# A helical minibinder against a PilZ domain protein

The target was a PilZ domain-containing protein from Succinivibrionaceae, and the binder a miniprotein of 75 residues.

Target sequence: MSGNKERRTFIRVELPIECRVILKGSVYDAKCLDLSATGMSLLLKNGSLAVGDSIQVISDDADDMPHIDAQAKVVRVIDPRSCKYGIKFEE

Starting design: NPLKLLAKLLYAFLEGGPMKTKFPFKMTKRLIKRIIKNAKSKRVKKRGRIALAKIEGAPKKEVDKALRELIKAIN

The two are predicted to dock like this:
């Protein structure tokens, strides 16, 4: 087997901003923790998510901050005690 | 400094992912627009407008150069 595939490490930027998660029409408060080209870690302030959930993540549209508005899928439960999740943006 | 945060994200998207997919492409355009709006420097605003114009259809090499020049002007 040849190792033809390039290794890519996506740069992750710490981005502690408030956001909302929309899952099946319900809205949950959350905090973005970091952001990369392919995904983010987030902290859910209420409710819970499961691997495979399809969500929309929206941050406030403030002029001096990045504005997140993306469709994503929950790909990892990082810490269920603190409701920390990894998500991947859908293309 | 909010411009430096925006530049850091712009660099992350430039180096870390394909800008042809929806999220990094849309986010890169948003970041450029916010940099233009928040910049006090005419040089940064000009570099931002060049990058924004090029991202819509210029060759990848020209887009990459314009984005790197914008990041440099902020830092």
């Amino acid at each position: 087997m040849s190792g033809n595939k390039e290794r890519r490490t996506f740069i992750r930027v710490e981005l502690p901003i408030e956001c909302r998660v929309i899952l099946k029409g319900s809205v949950y408060d959350a905090k973005c923790l970091d952001l990369s080209a392919t995904g983010m870690s987030l902290l859910l302030k209420n409710g819970s998510l499961a691997v495979g959930d399809s969500i929309q993540v929206i941050s406030d549209d403030a002029d001096d901050m990045p504005h997140i508005d993306a469709q994503a899928k929950v790909v990892r439960v990082i810490d269920p005690r603190s409701c920390k999740y990894g998500i991947k943006f859908e293309e | 400094n909010p411009l430096k945060l925006l530049a850091k994200l712009l660099y992350a998207f430039l180096e870390g992912g394909p800008m042809k997919t929806k999220f990094p492409f849309k986010m890169t355009k948003r970041l450029i627009k916010r940099i233009i709006k928040n910049a006090k420097s005419k040089r940064v605003k000009k570099r931002g407008r060049i990058a924004l114009a090029k991202i819509e259809g210029a060759p990848k090499k020209e887009v990459d150069k314009a984005l790197r020049e914008l990041i440099k002007a902020i830092n």

The binder engaged the target with two helices. From the first, Leu9 and Phe13 met a largely nonpolar surface around target Leu35, while Tyr11, Ala12 and Glu15 gathered around target Ile11. From the second, Phe23 lay against target Leu35, Ala70 and Phe89, and Arg34, Lys37 and Asn38 faced the acidic target loop running from Asp61 to His67.

All structures and effects described here were computed by comparing predicted interfaces, and none was measured. Each round tested one mutation on the working design, the best found up to that point.

## Round 1: Lys8Glu

Binder Lys8, in the first helix, rested against target Val13. Glutamate here was predicted to be strongly deleterious, and no reliable binding pose emerged. Its shorter side chain may have covered the valine poorly, or its charge may have clashed with nearby target Glu14.

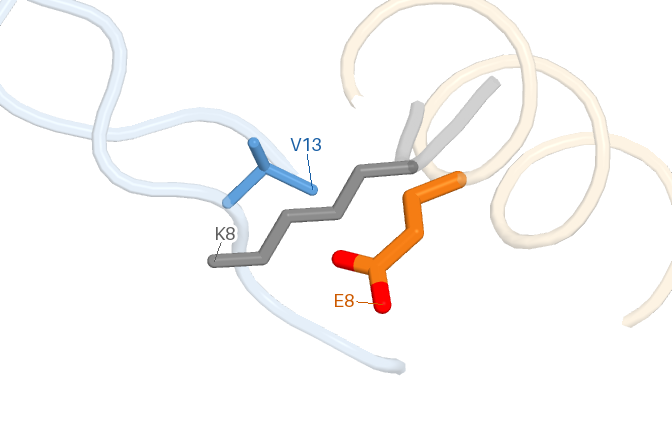
Lys8Glu beside target Val13, with the old side chain in gray, the new one in orange and target residues in blue. These views use one predicted model apiece and draw its polar contacts as dashes; the discussion ignores those that don't recur across predictions.

## Round 2: Leu9Phe

Binder Leu9 sat among target Val13, Leu15, Leu35 and Pro66. The phenylalanine variant came out far behind in the prediction and could not be placed with confidence. The site probably fitted leucine closely, leaving little room for a rigid ring.

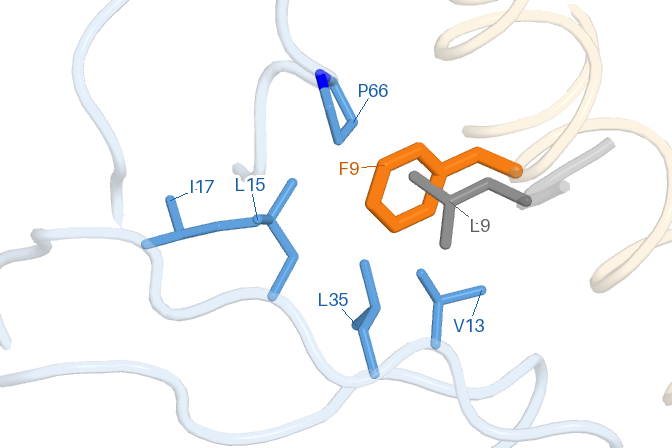
Leu9Phe with target Val13, Leu15, Ile17, Leu35 and Pro66.

## Round 3: Asn38Phe

Binder Asn38, in the second helix, hydrogen-bonded to the backbone of target Asp63. Its replacement by phenylalanine underperformed in silico. The ring leaned on target Asp64 instead, and binder Leu5 lost touch with target Leu15. Packing against a charged residue was probably poor compensation for the hydrogen bond.

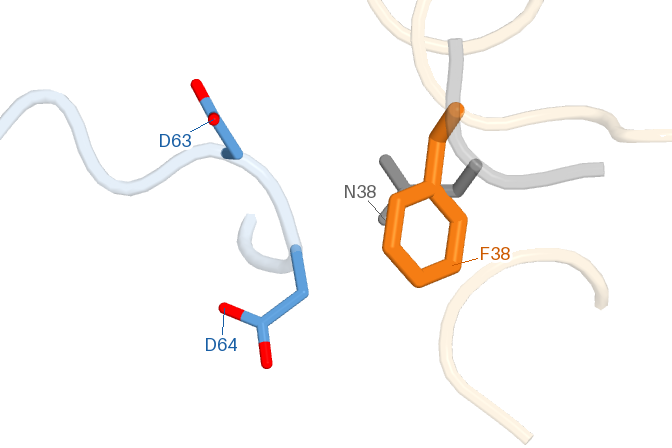
Asn38Phe with target Asp63 and Asp64.

## Round 4: Gly16Lys

Binder Gly16, in the first helix, only grazed target Phe10 and Ala37. Lysine was predicted to be deleterious. It packed against both residues and Thr9, and hydrogen-bonded to the Thr9 backbone, so the contacts did not explain the setback.

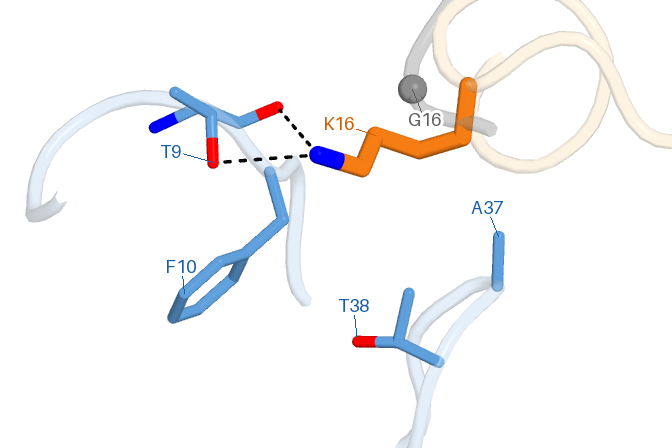
Gly16Lys with target Thr9, Phe10, Ala37 and Thr38.

## Round 5: Phe23Leu

Binder Phe23 spanned target Leu35, Ala70 and Phe89, all on strands. With leucine, the design came out behind in the prediction. The smaller side chain held no lasting contact, suggesting that this patch needed the ring's reach.

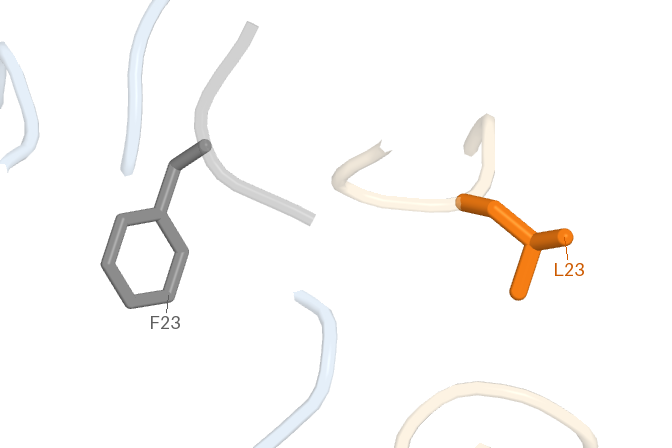
Phe23Leu, with the old binder superimposed on the new pose and no target residue near enough to draw.

## Round 6: Pro18Val

Binder Pro18 lay in the loop between the two helices, without persistent target contact. Valine outperformed it in silico and entered the working design. It too stayed clear of the target, so any benefit was presumably indirect, perhaps through a less constrained loop.

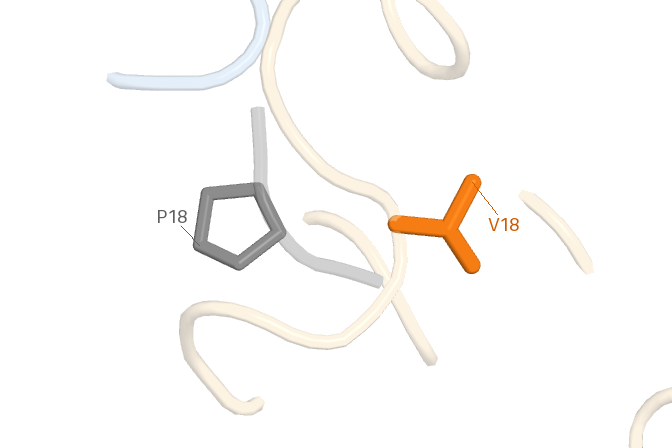
Pro18Val, with no target residue near enough to draw.

## Round 7: Pro24Arg

Binder Pro24, early in the second helix, touched target Ala37. Arginine was predicted to be beneficial and was carried forward. It packed against the same alanine, leaving the cause uncertain, although a long, flexible side chain may have adapted better to this target loop.

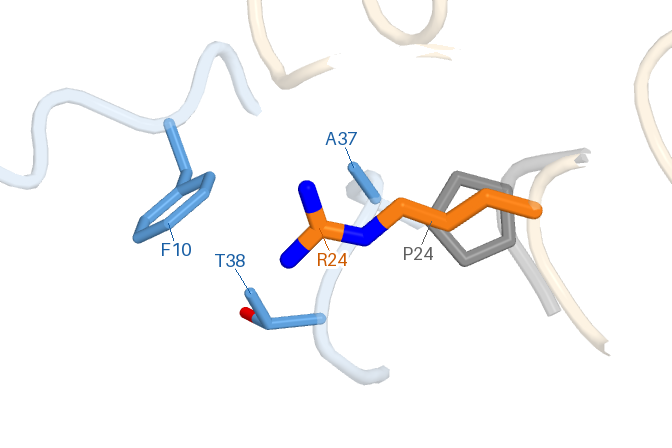
Pro24Arg with target Phe10, Ala37 and Thr38.

## Round 8: Met27Phe

Binder Met27, in the second helix, by then only brushed target Leu35, Pro66 and His67. Phenylalanine came out ahead in the prediction and was kept. The ring settled against target Leu35, Met65, Pro66 and Ile68, while binder Phe23, Arg30 and Arg34 gained contacts with target Ile68, His67 and Met65, respectively. It apparently filled a hydrophobic hollow and seated the whole helix more closely.

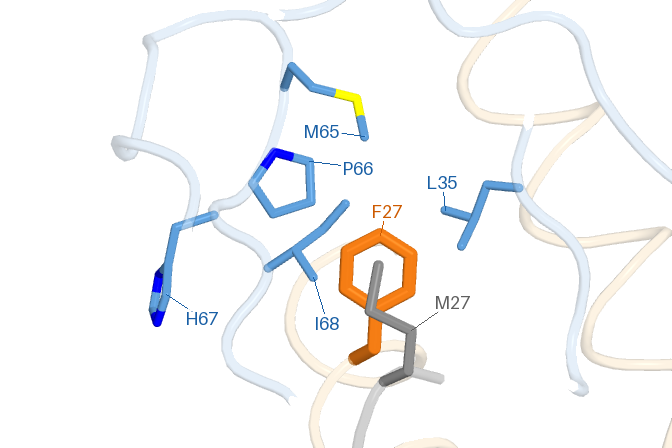
Met27Phe with target Leu35, Met65, Pro66, His67 and Ile68.

## Round 9: Leu31Phe

One helical turn further on, binder Leu31 lay against target Pro66. Phenylalanine here underperformed in silico. It reached target Met65 as well, and binder Lys26 and Arg30 formed new hydrogen bonds to the target backbone. However, binder Phe27 lost target Leu35 and Pro66, and Phe23 lost Ile68. The ring probably fitted less well than leucine and displaced its neighbors.

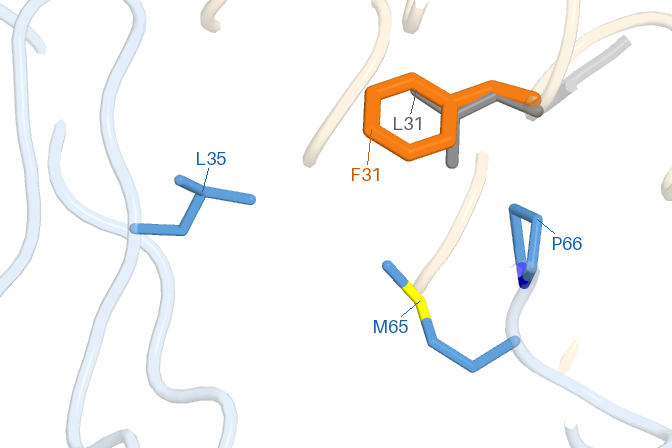
Leu31Phe with target Leu35, Met65 and Pro66.

## Round 10: Leu9Lys

In the working design, binder Leu9 touched target Val13, Leu15, Leu35 and Met65. Lysine was predicted to be highly deleterious, with no dependable pose. Burying a charge among these residues would be costly, and together with round 2 this suggested that both shape and nonpolar character mattered.

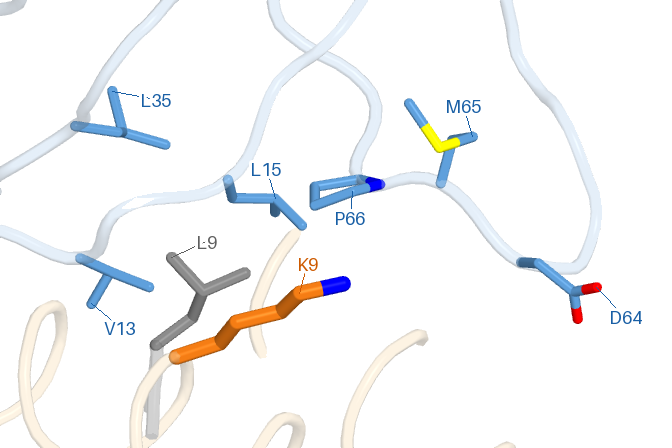
Leu9Lys with target Val13, Leu15, Leu35, Asp64, Met65 and Pro66.

## Round 11: Ala12Ser

Binder Ala12 packed against target Ile11. Serine came out behind in the prediction. It kept that contact and added a hydrogen bond to the Ile11 backbone, but binder Glu15 lost Ile11 and Arg34 lost its packing against target Met65. The bond may not have repaid the cost of removing water from the hydroxyl.

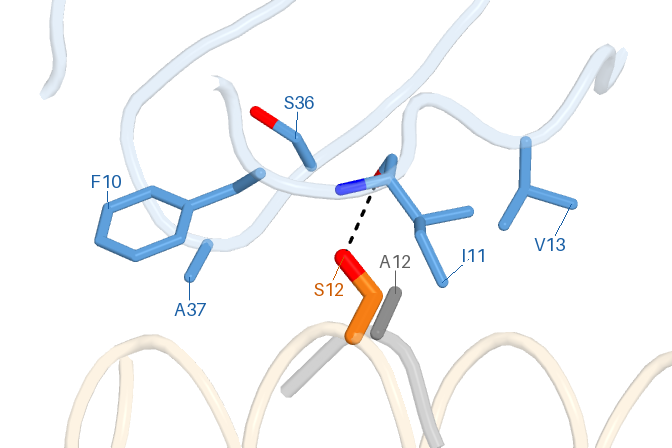
Ala12Ser with target Phe10, Ile11, Val13, Ser36 and Ala37.

## Round 12: Arg34Trp

Binder Arg34 formed a salt bridge with target Asp61, hydrogen-bonded to the backbones of Ala62 and Met65, and lay along Asp63 to Pro66. Tryptophan underperformed by a wide margin in silico. It managed only a hydrogen bond to the Asp63 backbone and packing against Asp64, and several binder contacts with this loop disappeared. Arginine's charge and multiple hydrogen-bond donors had probably anchored the loop.

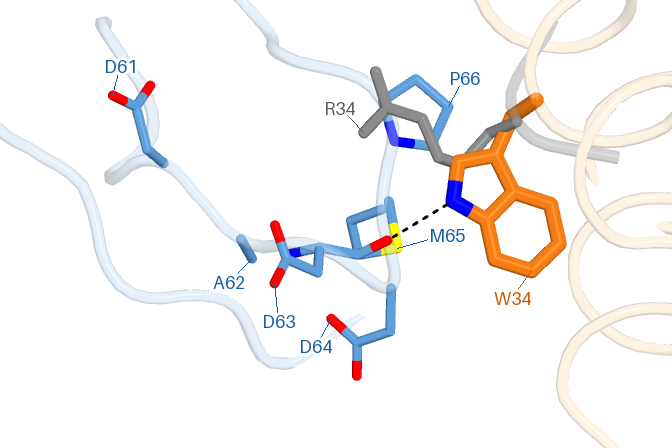
Arg34Trp with the target loop from Asp61 to Pro66.

## Round 13: Leu31Ile

Binder Leu31, resting on target Pro66, was exchanged for its isomer. The mutation was predicted to be deleterious. Isoleucine scarcely reached the proline, binder Leu9 lost target Leu35, and Arg34 lost part of its hold on the acidic loop. As in round 9, leucine's particular shape seemed to matter more than hydrophobicity alone.

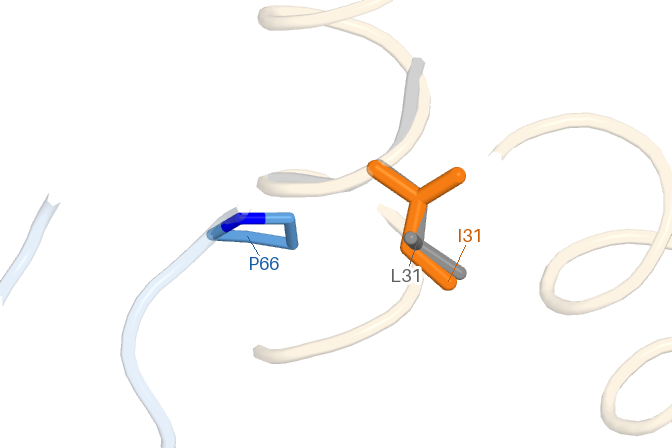
Leu31Ile with target Pro66.

## Round 14: Leu5Glu

Binder Leu5, in the first helix, now only skimmed target Val13, Glu14 and Leu15. Glutamate came out behind in the prediction. It made no stable contact, and binder Arg34 no longer packed against target Met65. Repulsion from Glu14, or the loss of light nonpolar cover, may have contributed.

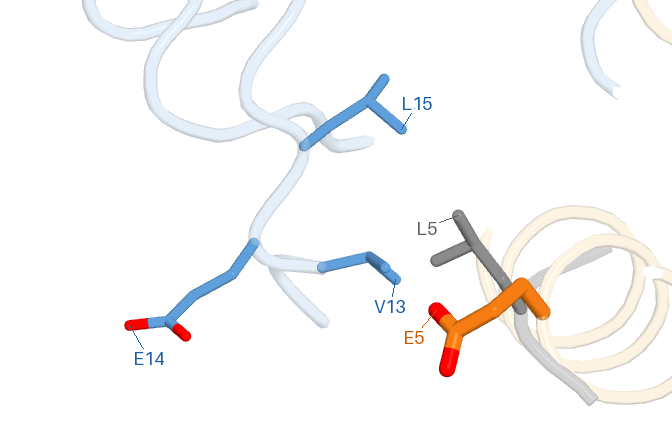
Leu5Glu with target Val13, Glu14 and Leu15.

## Round 15: Arg34Phe

Binder Arg34, with its salt bridge to target Asp61 and its backbone hydrogen bonds, was changed to phenylalanine. This was predicted to be severely deleterious. The ring lay against target Asp63, Asp64 and Met65 but formed no polar bonds. As with tryptophan, aromatic packing seemed unable to replace arginine's network.

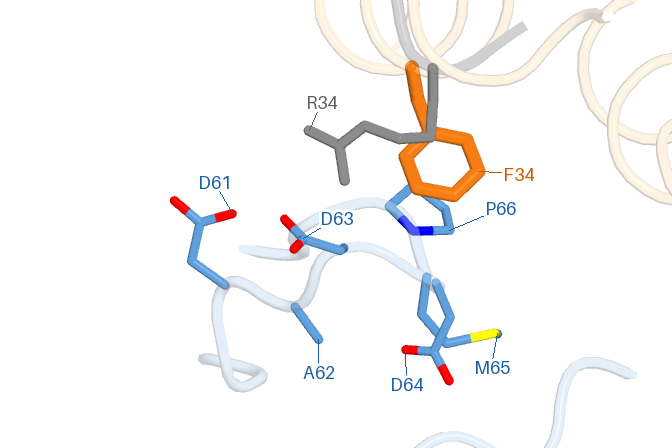
Arg34Phe with the target loop from Asp61 to Pro66.

## Round 16: Glu15Tyr

Binder Glu15, in the first helix, touched target Ile11. Tyrosine came out far behind in the prediction. It kept Ile11 and added target Arg8, but binder Leu9, Phe27 and Arg30 lost target Met65, Ile68 and Pro66, respectively. The bulky ring may have tilted the binder away from the opposite side of the site.

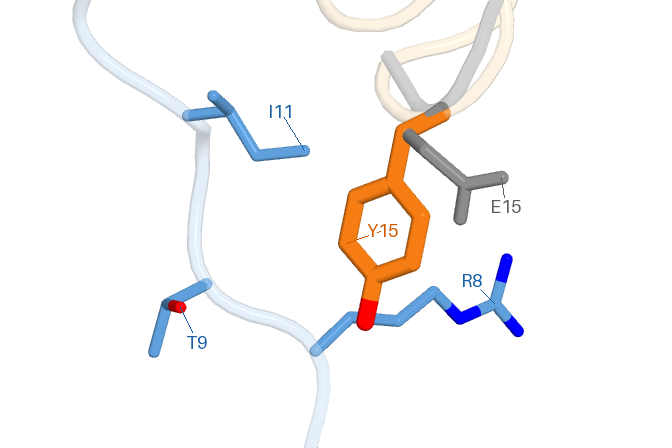
Glu15Tyr with target Arg8, Thr9 and Ile11.

## Round 17: Pro2Glu

Binder Pro2, at the start of the first helix, rested on target Asp64. Glutamate greatly underperformed in silico. It still touched Asp64, placing like charges together. Although binder Phe27 and Arg34 each gained a contact, Leu9 lost target Leu35 and Met65, and Phe23 lost Ile68, consistent with repulsion shifting the pose.

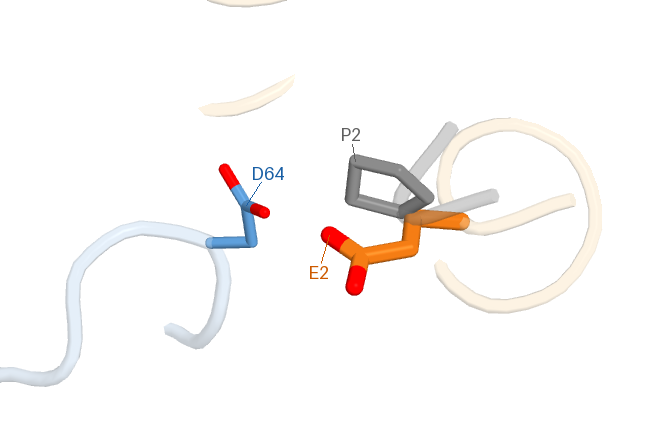
Pro2Glu with target Asp64.

## The final design

The best design was Pro18Val/Pro24Arg/Met27Phe, which far outperformed the starting design in silico. Its interface was predicted with confidence, and in it binder Arg24 also hydrogen-bonded to the backbone of target Ala37.

Final design: NPLKLLAKLLYAFLEGGVMKTKFRFKFTKRLIKRIIKNAKSKRVKKRGRIALAKIEGAPKKEVDKALRELIKAIN

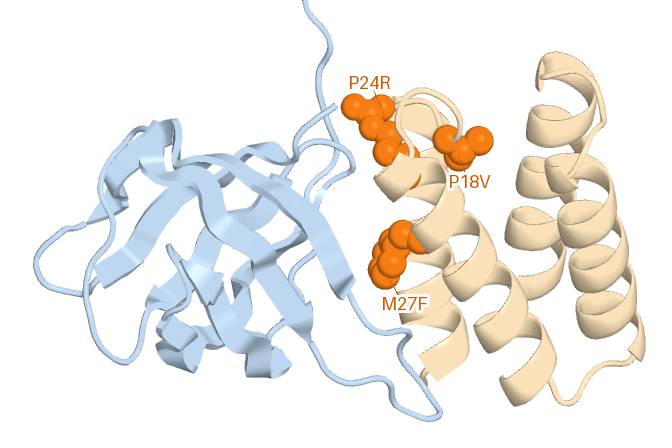
The final complex, with the target in pale blue, the binder in pale orange and the mutated side chains as orange spheres.

## What this target wants from a binder

The predictions favored closely fitted nonpolar side chains around target Leu35 and Pro66: leucine at binder positions 9 and 31, and phenylalanine at 23 and 27. Added bulk helped at 27, where methionine had made only light contact, but not at 9 or 31. The acidic target loop was best served by arginine at binder position 34 and a hydrogen-bonding asparagine at 38. Valine at 18 and arginine at 24 were preferred to proline, for less evident reasons, and the small residues at 12 and 16 were best left alone.

The predictions disfavored glutamate at binder positions 2, 5 and 8, a charge at 9, and aromatic rings at 15, 34 and 38. New contacts alone were a poor guide, since several mutations gained them while loosening the fit elsewhere.